Mutating a nanobody against zebrafish WDR83

The target was WD repeat domain-containing protein 83 (wdr83) from Danio rerio: MAFPQPRPQAPQLPQHLWRTVDCQQGAVRAVRFNADGNYLLTCGSDKSLKLWSVSRGTLLKTYSGHGYEVLDADGSYDNSQLCSCSSDKTVILWDVASGQVTRKLRGHAGKVNCVQFNEEATVMLSGSIDGTVRCWDTRSRRMEPIQILDESQDGISSLKVSEHELLTGSVDGRVRRYDLRMGQLQVDYIGSPITCVCFSRDGQCTLSSSLDSTVRLLDKSTGEMLGEYSGHVNKGYKLDCCLTDKDTHVLSCSEDGHVYYWDLVEGSLTLKLPVGKAVVQSLSFHPTEPRLLTSMEGRVQVWGAEPEDAAENES

The starting binder was a nanobody of 123 residues: QVQLVETGGGLVQPGGSLRLSCTASGFTFSTYAMNWVRQAPGKGLEWLSGISSGGSYTSYADSVKGRFTISRDNAKNTLYLQMNSLQPDDTAVYFCARGDTEWLPYDSGMDVWGQGTQVTVSS

Here is the predicted structure of the unmutated complex.
Amino acid sequence: MAFPQPRPQAPQLPQHLWRTVDCQQGAVRAVRFNADGNYLLTCGSDKSLKLWSVSRGTLLKTYSGHGYEVLDADGSYDNSQLCSCSSDKTVILWDVASGQVTRKLRGHAGKVNCVQFNEEATVMLSGSIDGTVRCWDTRSRRMEPIQILDESQDGISSLKVSEHELLTGSVDGRVRRYDLRMGQLQVDYIGSPITCVCFSRDGQCTLSSSLDSTVRLLDKSTGEMLGEYSGHVNKGYKLDCCLTDKDTHVLSCSEDGHVYYWDLVEGSLTLKLPVGKAVVQSLSFHPTEPRLLTSMEGRVQVWGAEPEDAAENES
Amino acid sequence: QVQLVETGGGLVQPGGSLRLSCTASGFTFSTYAMNWVRQAPGKGLEWLSGISSGGSYTSYADSVKGRFTISRDNAKNTLYLQMNSLQPDDTAVYFCARGDTEWLPYDSGMDVWGQGTQVTVSS
Repeated sequence: MAFPQPRPQAPQLPQHLWRTVDCQQGAVRAVRFNADGNYLLTCGSDKSLKLWSVSRGTLLKTYSGHGYEVLDADGSYDNSQLCSCSSDKTVILWDVASGQVTRKLRGHAGKVNCVQFNEEATVMLSGSIDGTVRCWDTRSRRMEPIQILDESQDGISSLKVSEHELLTGSVDGRVRRYDLRMGQLQVDYIGSPITCVCFSRDGQCTLSSSLDSTVRLLDKSTGEMLGEYSGHVNKGYKLDCCLTDKDTHVLSCSEDGHVYYWDLVEGSLTLKLPVGKAVVQSLSFHPTEPRLLTSMEGRVQVWGAEPEDAAENES
Repeated sequence: QVQLVETGGGLVQPGGSLRLSCTASGFTFSTYAMNWVRQAPGKGLEWLSGISSGGSYTSYADSVKGRFTISRDNAKNTLYLQMNSLQPDDTAVYFCARGDTEWLPYDSGMDVWGQGTQVTVSS
């Protein structure tokens, strides 16, 4: 590459392995960046939740208290709290620094598949195989949910919160968007069990993955399908999908051991990232930088847009 | 006491039909995916069909697709398998099994099993 050249305008995609972490948690069911992207959470089939430094790849703390597999987790915006959910039918609120359980919330009639804080961390939202979403006040000593959403006719697989909106995916093949202040509901019918949902970074679109091995991008306001992405394998697992940090590409996990990248606008496959020979079950994209987490069996990998040496140390 | 009890097995002629039932007790039936699995004489377990906890999604093994229909009645805590066009190769003990997740098919995701009911297809 000769100097001086115009700065490249093409988005950089995380495709270079920076780090491998053997979590020693059995299967890692979910991997999540915290809100600032400096830490990562691993949800173990061994019942543990672990917090790691992304840059160092080192274990910072283990959170024990669930009676069965941990299925999802989230960190609060200020890094003071964690929430997690489990096959034990509970949601736990943790104090990050002490590792102590602040609340262990019961009420779901089945496994809790997904959990997230709202942006202010004043509530947690959880979705269960029992078909309900439950809203929990993080500041109250009350152990009852402040709201129960029971519109789904089958289990809840995924949820995401953005401002006052809640997006849910269900085994009933529907993506639901709730306005939590006004109590309004928009329903988009996909027709196959939903495995993951998310908002675009600009908040104008929704993305969903389903067991027909297809990821779909919808206009949030109209429900019109703007894009459809396929070629991966999603037939039997709760796999994650997401958008890149700048909304340029769509990503999906796959049962064939790859993470697939599609150009958002063109819909063409840009990259088929080989992660390994097993199901890539979970992924998480950095909030502001081209950095990706993947989980496959008990192993988590951190991927960057450049080789680690060329990307410089971030400390 | 978590329990699954299968009924409806028996002797049937080739080309015939049977309807199996599985009655659940001791747990909240409507929050679990359910499965049918069979074991032919001298063979291993074969997954046949699964149904989501709410009943909105069903899946089938290729060997039974188009001939078998899974269904559930959550009000009666009962799982069903309608078997049509039965052949001698369908002779087996048929089990219902509770799924530990609603993602179907999952290879090792069945935690509670019934005792089984014998189905024999013979002229």

The site lay mostly on target loops and combined the charged K111 and D154 with the nonpolar I129, V171, P193 and L211. The nanobody's CDR2 surrounded target D154 with hydrogen bonds from S52 through S56. In CDR1, T31 rested on target A109 and D130, while in CDR3, W103 lay against target residues including V171, L211 and K238.

Numbering is sequential along each chain, not by an antibody scheme, and all mutations were in the binder. Every structure and effect on binding was computed rather than measured. Each mutant was compared with its parent sequence, the best design up to that point.

Mutant 1, T101D/P105L, replaced CDR3 residues that only grazed target K111 and G236, respectively. It was predicted to preserve affinity, and the parent sequence was kept. In a shifted pose, D101 hydrogen-bonded through its backbone to target K111 and L105 met target V171. However, binder E102 left target I129 and V171, so gains and losses may have cancelled.

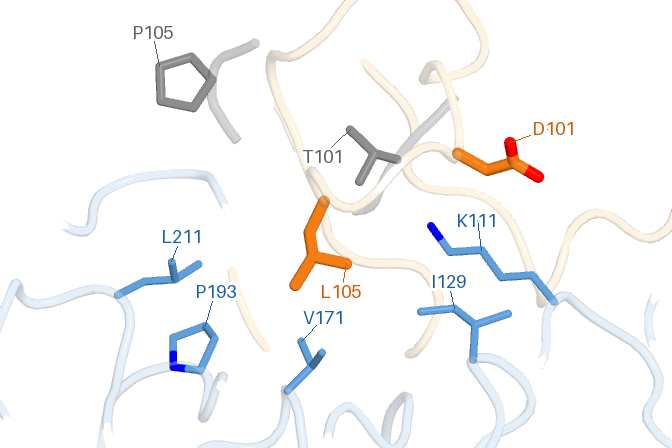
T101D/P105L near target K111, I129 and V171, with the old binder overlaid on the new pose, old side chains gray, new ones orange and target residues blue. Throughout, dashed lines are the polar contacts of just the one model drawn; the discussion ignores those that don't recur across predictions.

Mutant 2, S56N, altered a serine that hydrogen-bonded to target D154 through both backbone and side chain. The predicted effect was unfavorable, and the mutation was dropped. N56 kept the backbone bond but lost the side-chain bond. A short hydroxyl side chain probably meets this carboxylate at a better geometry than a longer amide does.

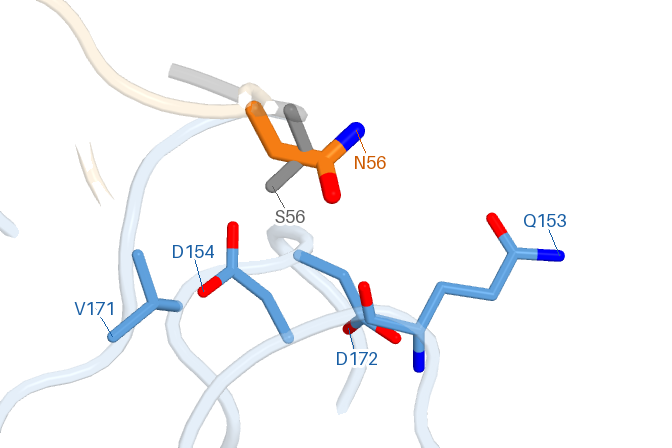
S56N beside target Q153, D154 and D172.

Mutant 3 was A33W/D100P/L104E. A33 in CDR1 had no lasting contact, the D100 backbone hydrogen-bonded to target K111, and L104 brushed target G236. Swapping in these residues was expected to leave an equally good binder, so none was adopted. E104 formed a salt bridge with target R29 and hydrogen bonds with target G236 and Q281, perhaps offsetting the contact lost at P100. W33 only skimmed target I129 and V171.

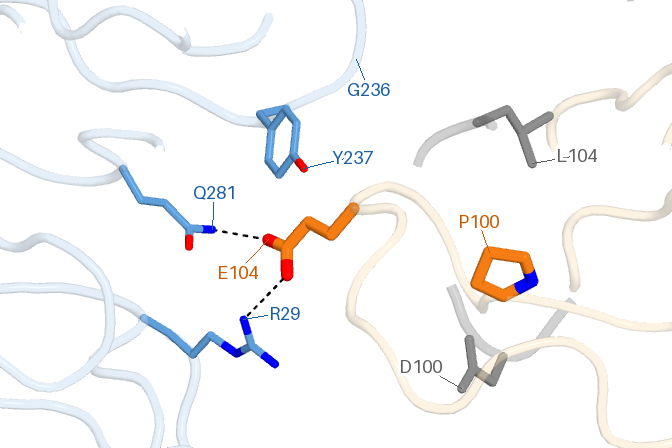
D100P/L104E with target R29, G236, Y237 and Q281, the old binder overlaid on the new pose.

Mutant 4, S59Y/T101D, changed a CDR2 serine without a stable contact and the threonine at the edge of target K111. The computed call was a gain, and this became the parent sequence. Y59 settled against target L211, whereas D101 still hardly reached target K111. Covering a leucine with an aromatic ring was a plausible benefit, although S59Y was never tested alone.

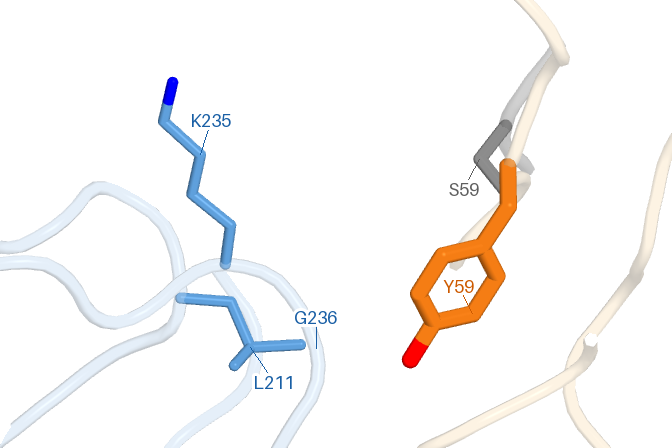
S59Y with target L211, K235 and G236.

Mutant 5, D100P/L104E, replaced residues whose backbones hydrogen-bonded to target K111 and G236, respectively. The pair weakened predicted binding and was discarded. P100 lost its contact, while E104 kept its backbone bond and paired with target K111 but approached the like-charged target E69. The pose shifted, and binder T31 and S53 lost hydrogen bonds. Since the pair had been tolerated in mutant 3, its cost seemed to depend on the surrounding sequence.

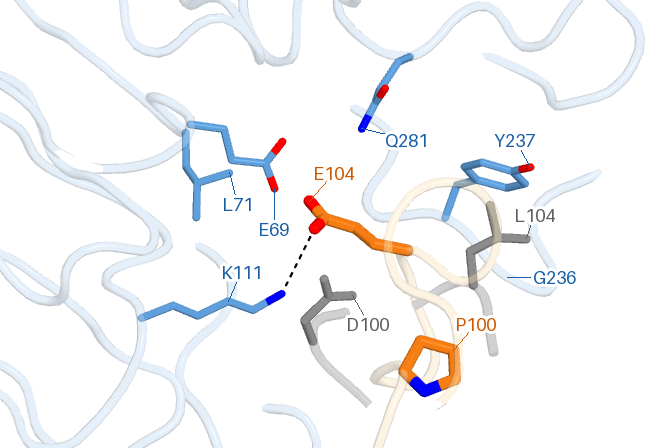
D100P/L104E with target E69, K111 and G236.

Mutant 6, A33W/P105L, enlarged two residues that had no persistent contact in the parent sequence. It was predicted to enhance affinity and was carried forward. W33 lay against target V171, L105 met target G236, and binder E102 gained a salt bridge with target K111. Added nonpolar contact may have helped, but the credit could not be divided, and each mutation had earlier appeared in a neutral combination.

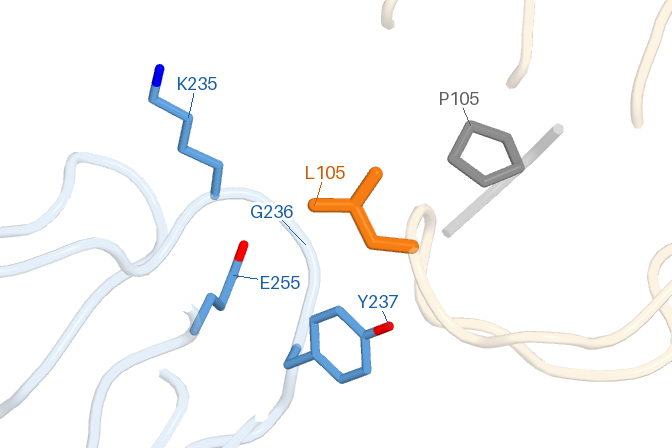
P105L near target K235, G236 and Y237, the old binder overlaid on the new pose.

Mutant 7, Y106F/S108G/G109S, changed three CDR3 residues that did not steadily engage the target. The modelled effect was about neutral, and the parent sequence stood. The pose moved and binder W33 left target V171, but the new residues offered only a glancing contact between F106 and target G236. These positions probably contributed little in either pose.

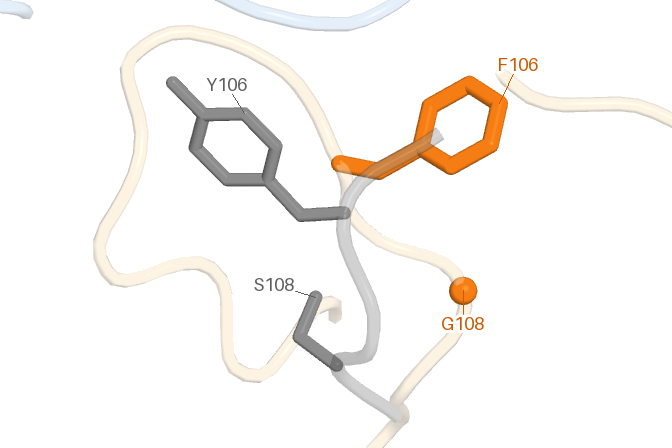
Y106F/S108G, the old binder overlaid on the new pose, with no target residue near enough to draw.

Mutant 8 was S30R/S56T/Y106F. Of the old residues, only S56 held the target, at D154 and D172. The substitutions were expected to give a comparable binder and were not retained. T56 kept the hydrogen bonds to target D154 and also reached target Q153, while R30 grazed target D130. In a shifted pose, F106 covered target V171, P193 and L211, but binder Y57 and E102 lost contacts, possibly an even trade.

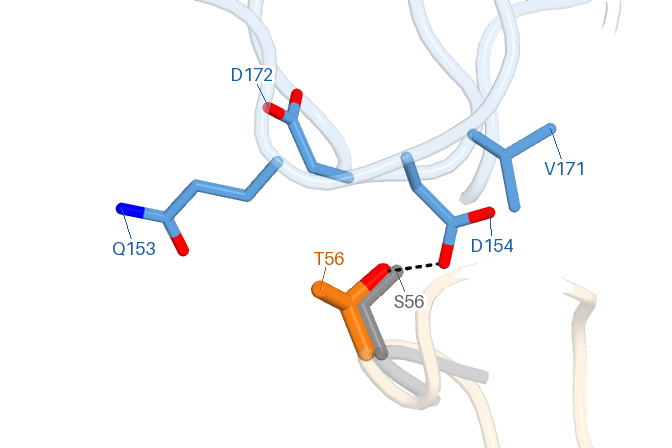
S56T with target Q153, D154, V171 and D172.

Mutant 9, T28E/S30R/S56T, changed the same two serines along with a CDR1 threonine that brushed target A109. The predicted call was a gain, making this the parent sequence. R30 hydrogen-bonded to the backbone of target D130, T56 again held target D154 and Q153, and E28 remained peripheral. Unlike in mutant 8, the additions cost no contacts elsewhere, which may explain the difference.

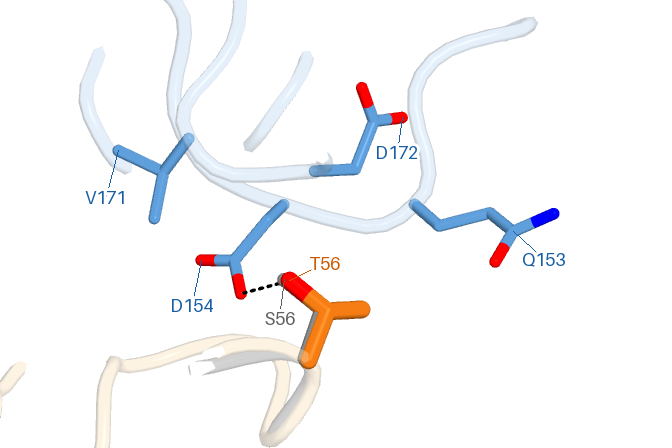
S56T beside target Q153, D154 and D172.

Mutant 10 was D101N/E102T/W103V. D101 had grazed target K111, E102 had hydrogen-bonded to target N113 and touched target I129, and W103 had rested on target S157, Y237 and K238. The mutations had little effect on predicted binding and were set aside. T102 lost the glutamate's contacts, but N101 engaged target K111 and I129, and V103 made a backbone hydrogen bond with target Y237. Backbone contacts apparently compensated for the smaller side chains.

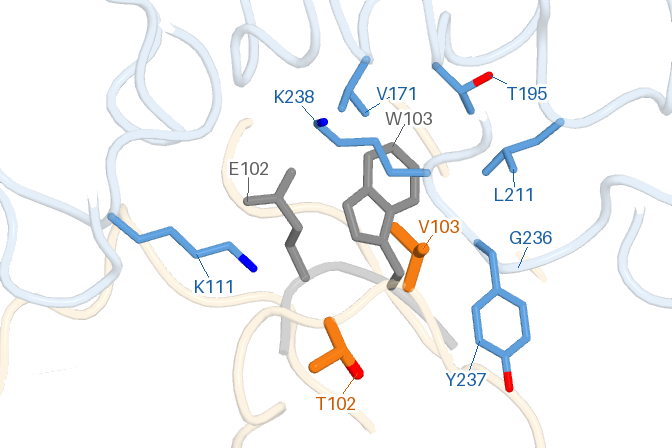
E102T/W103V with target K111, G236, Y237 and K238.

Mutant 11, E28I/M110F, replaced a glutamate at the fringe of target A109 and a CDR3 methionine with no regular contact. It was predicted to preserve affinity, so the parent sequence remained. I28 leaned on target A109, while F110 found no partner. Binder R30 lost its bond to target D130, perhaps cancelling the added packing.

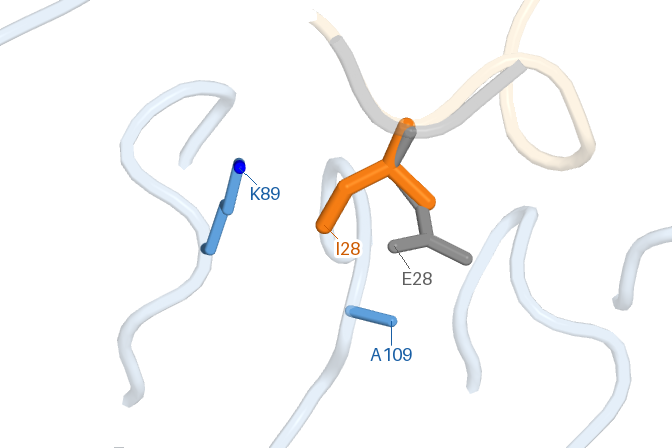
E28I near target K89 and A109.

Mutant 12, L105M, changed a leucine that by now had no consistent target contact. The computed effect was neutral, and leucine was kept. M105 lay along target K235 and G236, while binder W103 lost touch with target Y237. Either nonpolar side chain seemed acceptable here.

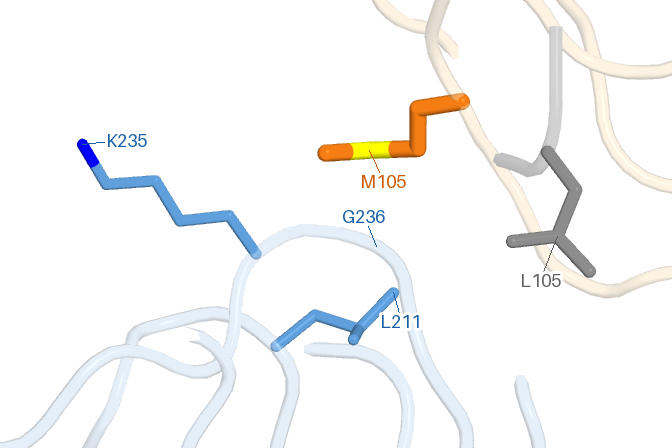
L105M with target L211, K235 and G236, the old binder overlaid on the new pose.

Mutant 13, E28T/G99L, reverted the residue grazing target A109 and replaced a CDR3 glycine without lasting contacts. The swap was expected to leave binding about as strong and was not adopted. T28 remained marginal and L99 did not engage the target, suggesting that neither position bore much of the interface.

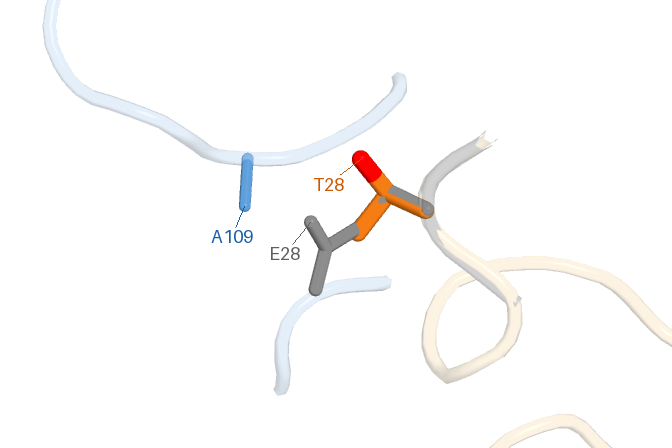
E28T beside target A109.

Mutant 14, E28T/L104E, combined the same reversion with replacement of a leucine that touched target G236 and hydrogen-bonded to it backbone to backbone. The modelled call was no change, and the parent sequence was retained. E104 kept that bond and added a salt bridge with target R29, while binder R30 lost its bond to target D130. The new ion pair may have done little more than repay that loss and the cost of shedding water.

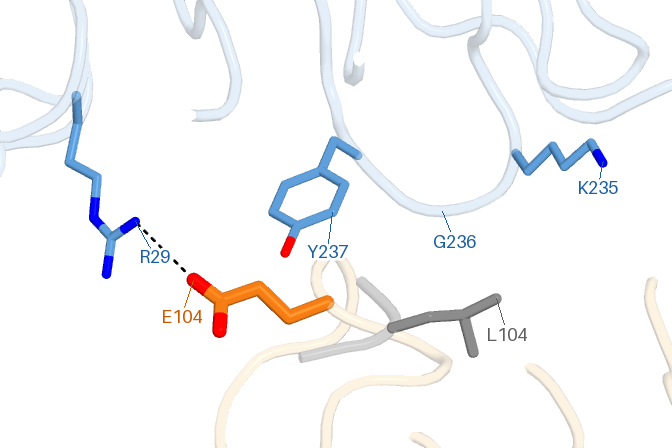
L104E with target R29, G236 and Y237.

The best design was mutant 9, which carried T28E/S30R/A33W/S56T/S59Y/T101D/P105L and was predicted to bind far better than the starting nanobody: QVQLVETGGGLVQPGGSLRLSCTASGFEFRTYWMNWVRQAPGKGLEWLSGISSGGTYTYYADSVKGRFTISRDNAKNTLYLQMNSLQPDDTAVYFCARGDDEWLLYDSGMDVWGQGTQVTVSS

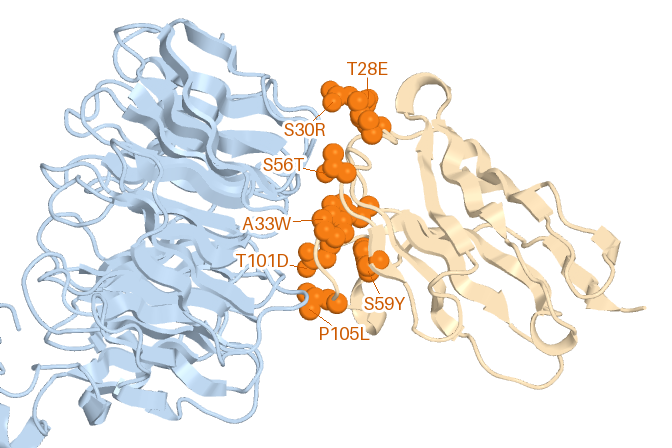
The final complex, with the target pale blue, the binder pale orange and side chains that differ from the start as orange spheres.

The predictions favored a binder whose residues 52 to 56 surrounded target D154 with hydrogen bonds, with serine or threonine at 56. Around this center they favored T31 against target A109, R30 reaching the backbone of target D130, W33 on target V171, and Y57 on target P193 and L211. Y59, D101 and L105 arrived in favorable combinations but had no steady contacts in the final complex, leaving their roles unexplained.

In CDR3, the favored design used the backbones of binder positions 100 and 104 to hold target K111 and G236, while positions 101 to 103 tolerated other side chains. The predictions argued against asparagine at 56 and against D100P/L104E, which was neutral at best. Mutants that added a salt bridge to target R29 showed no predicted advantage.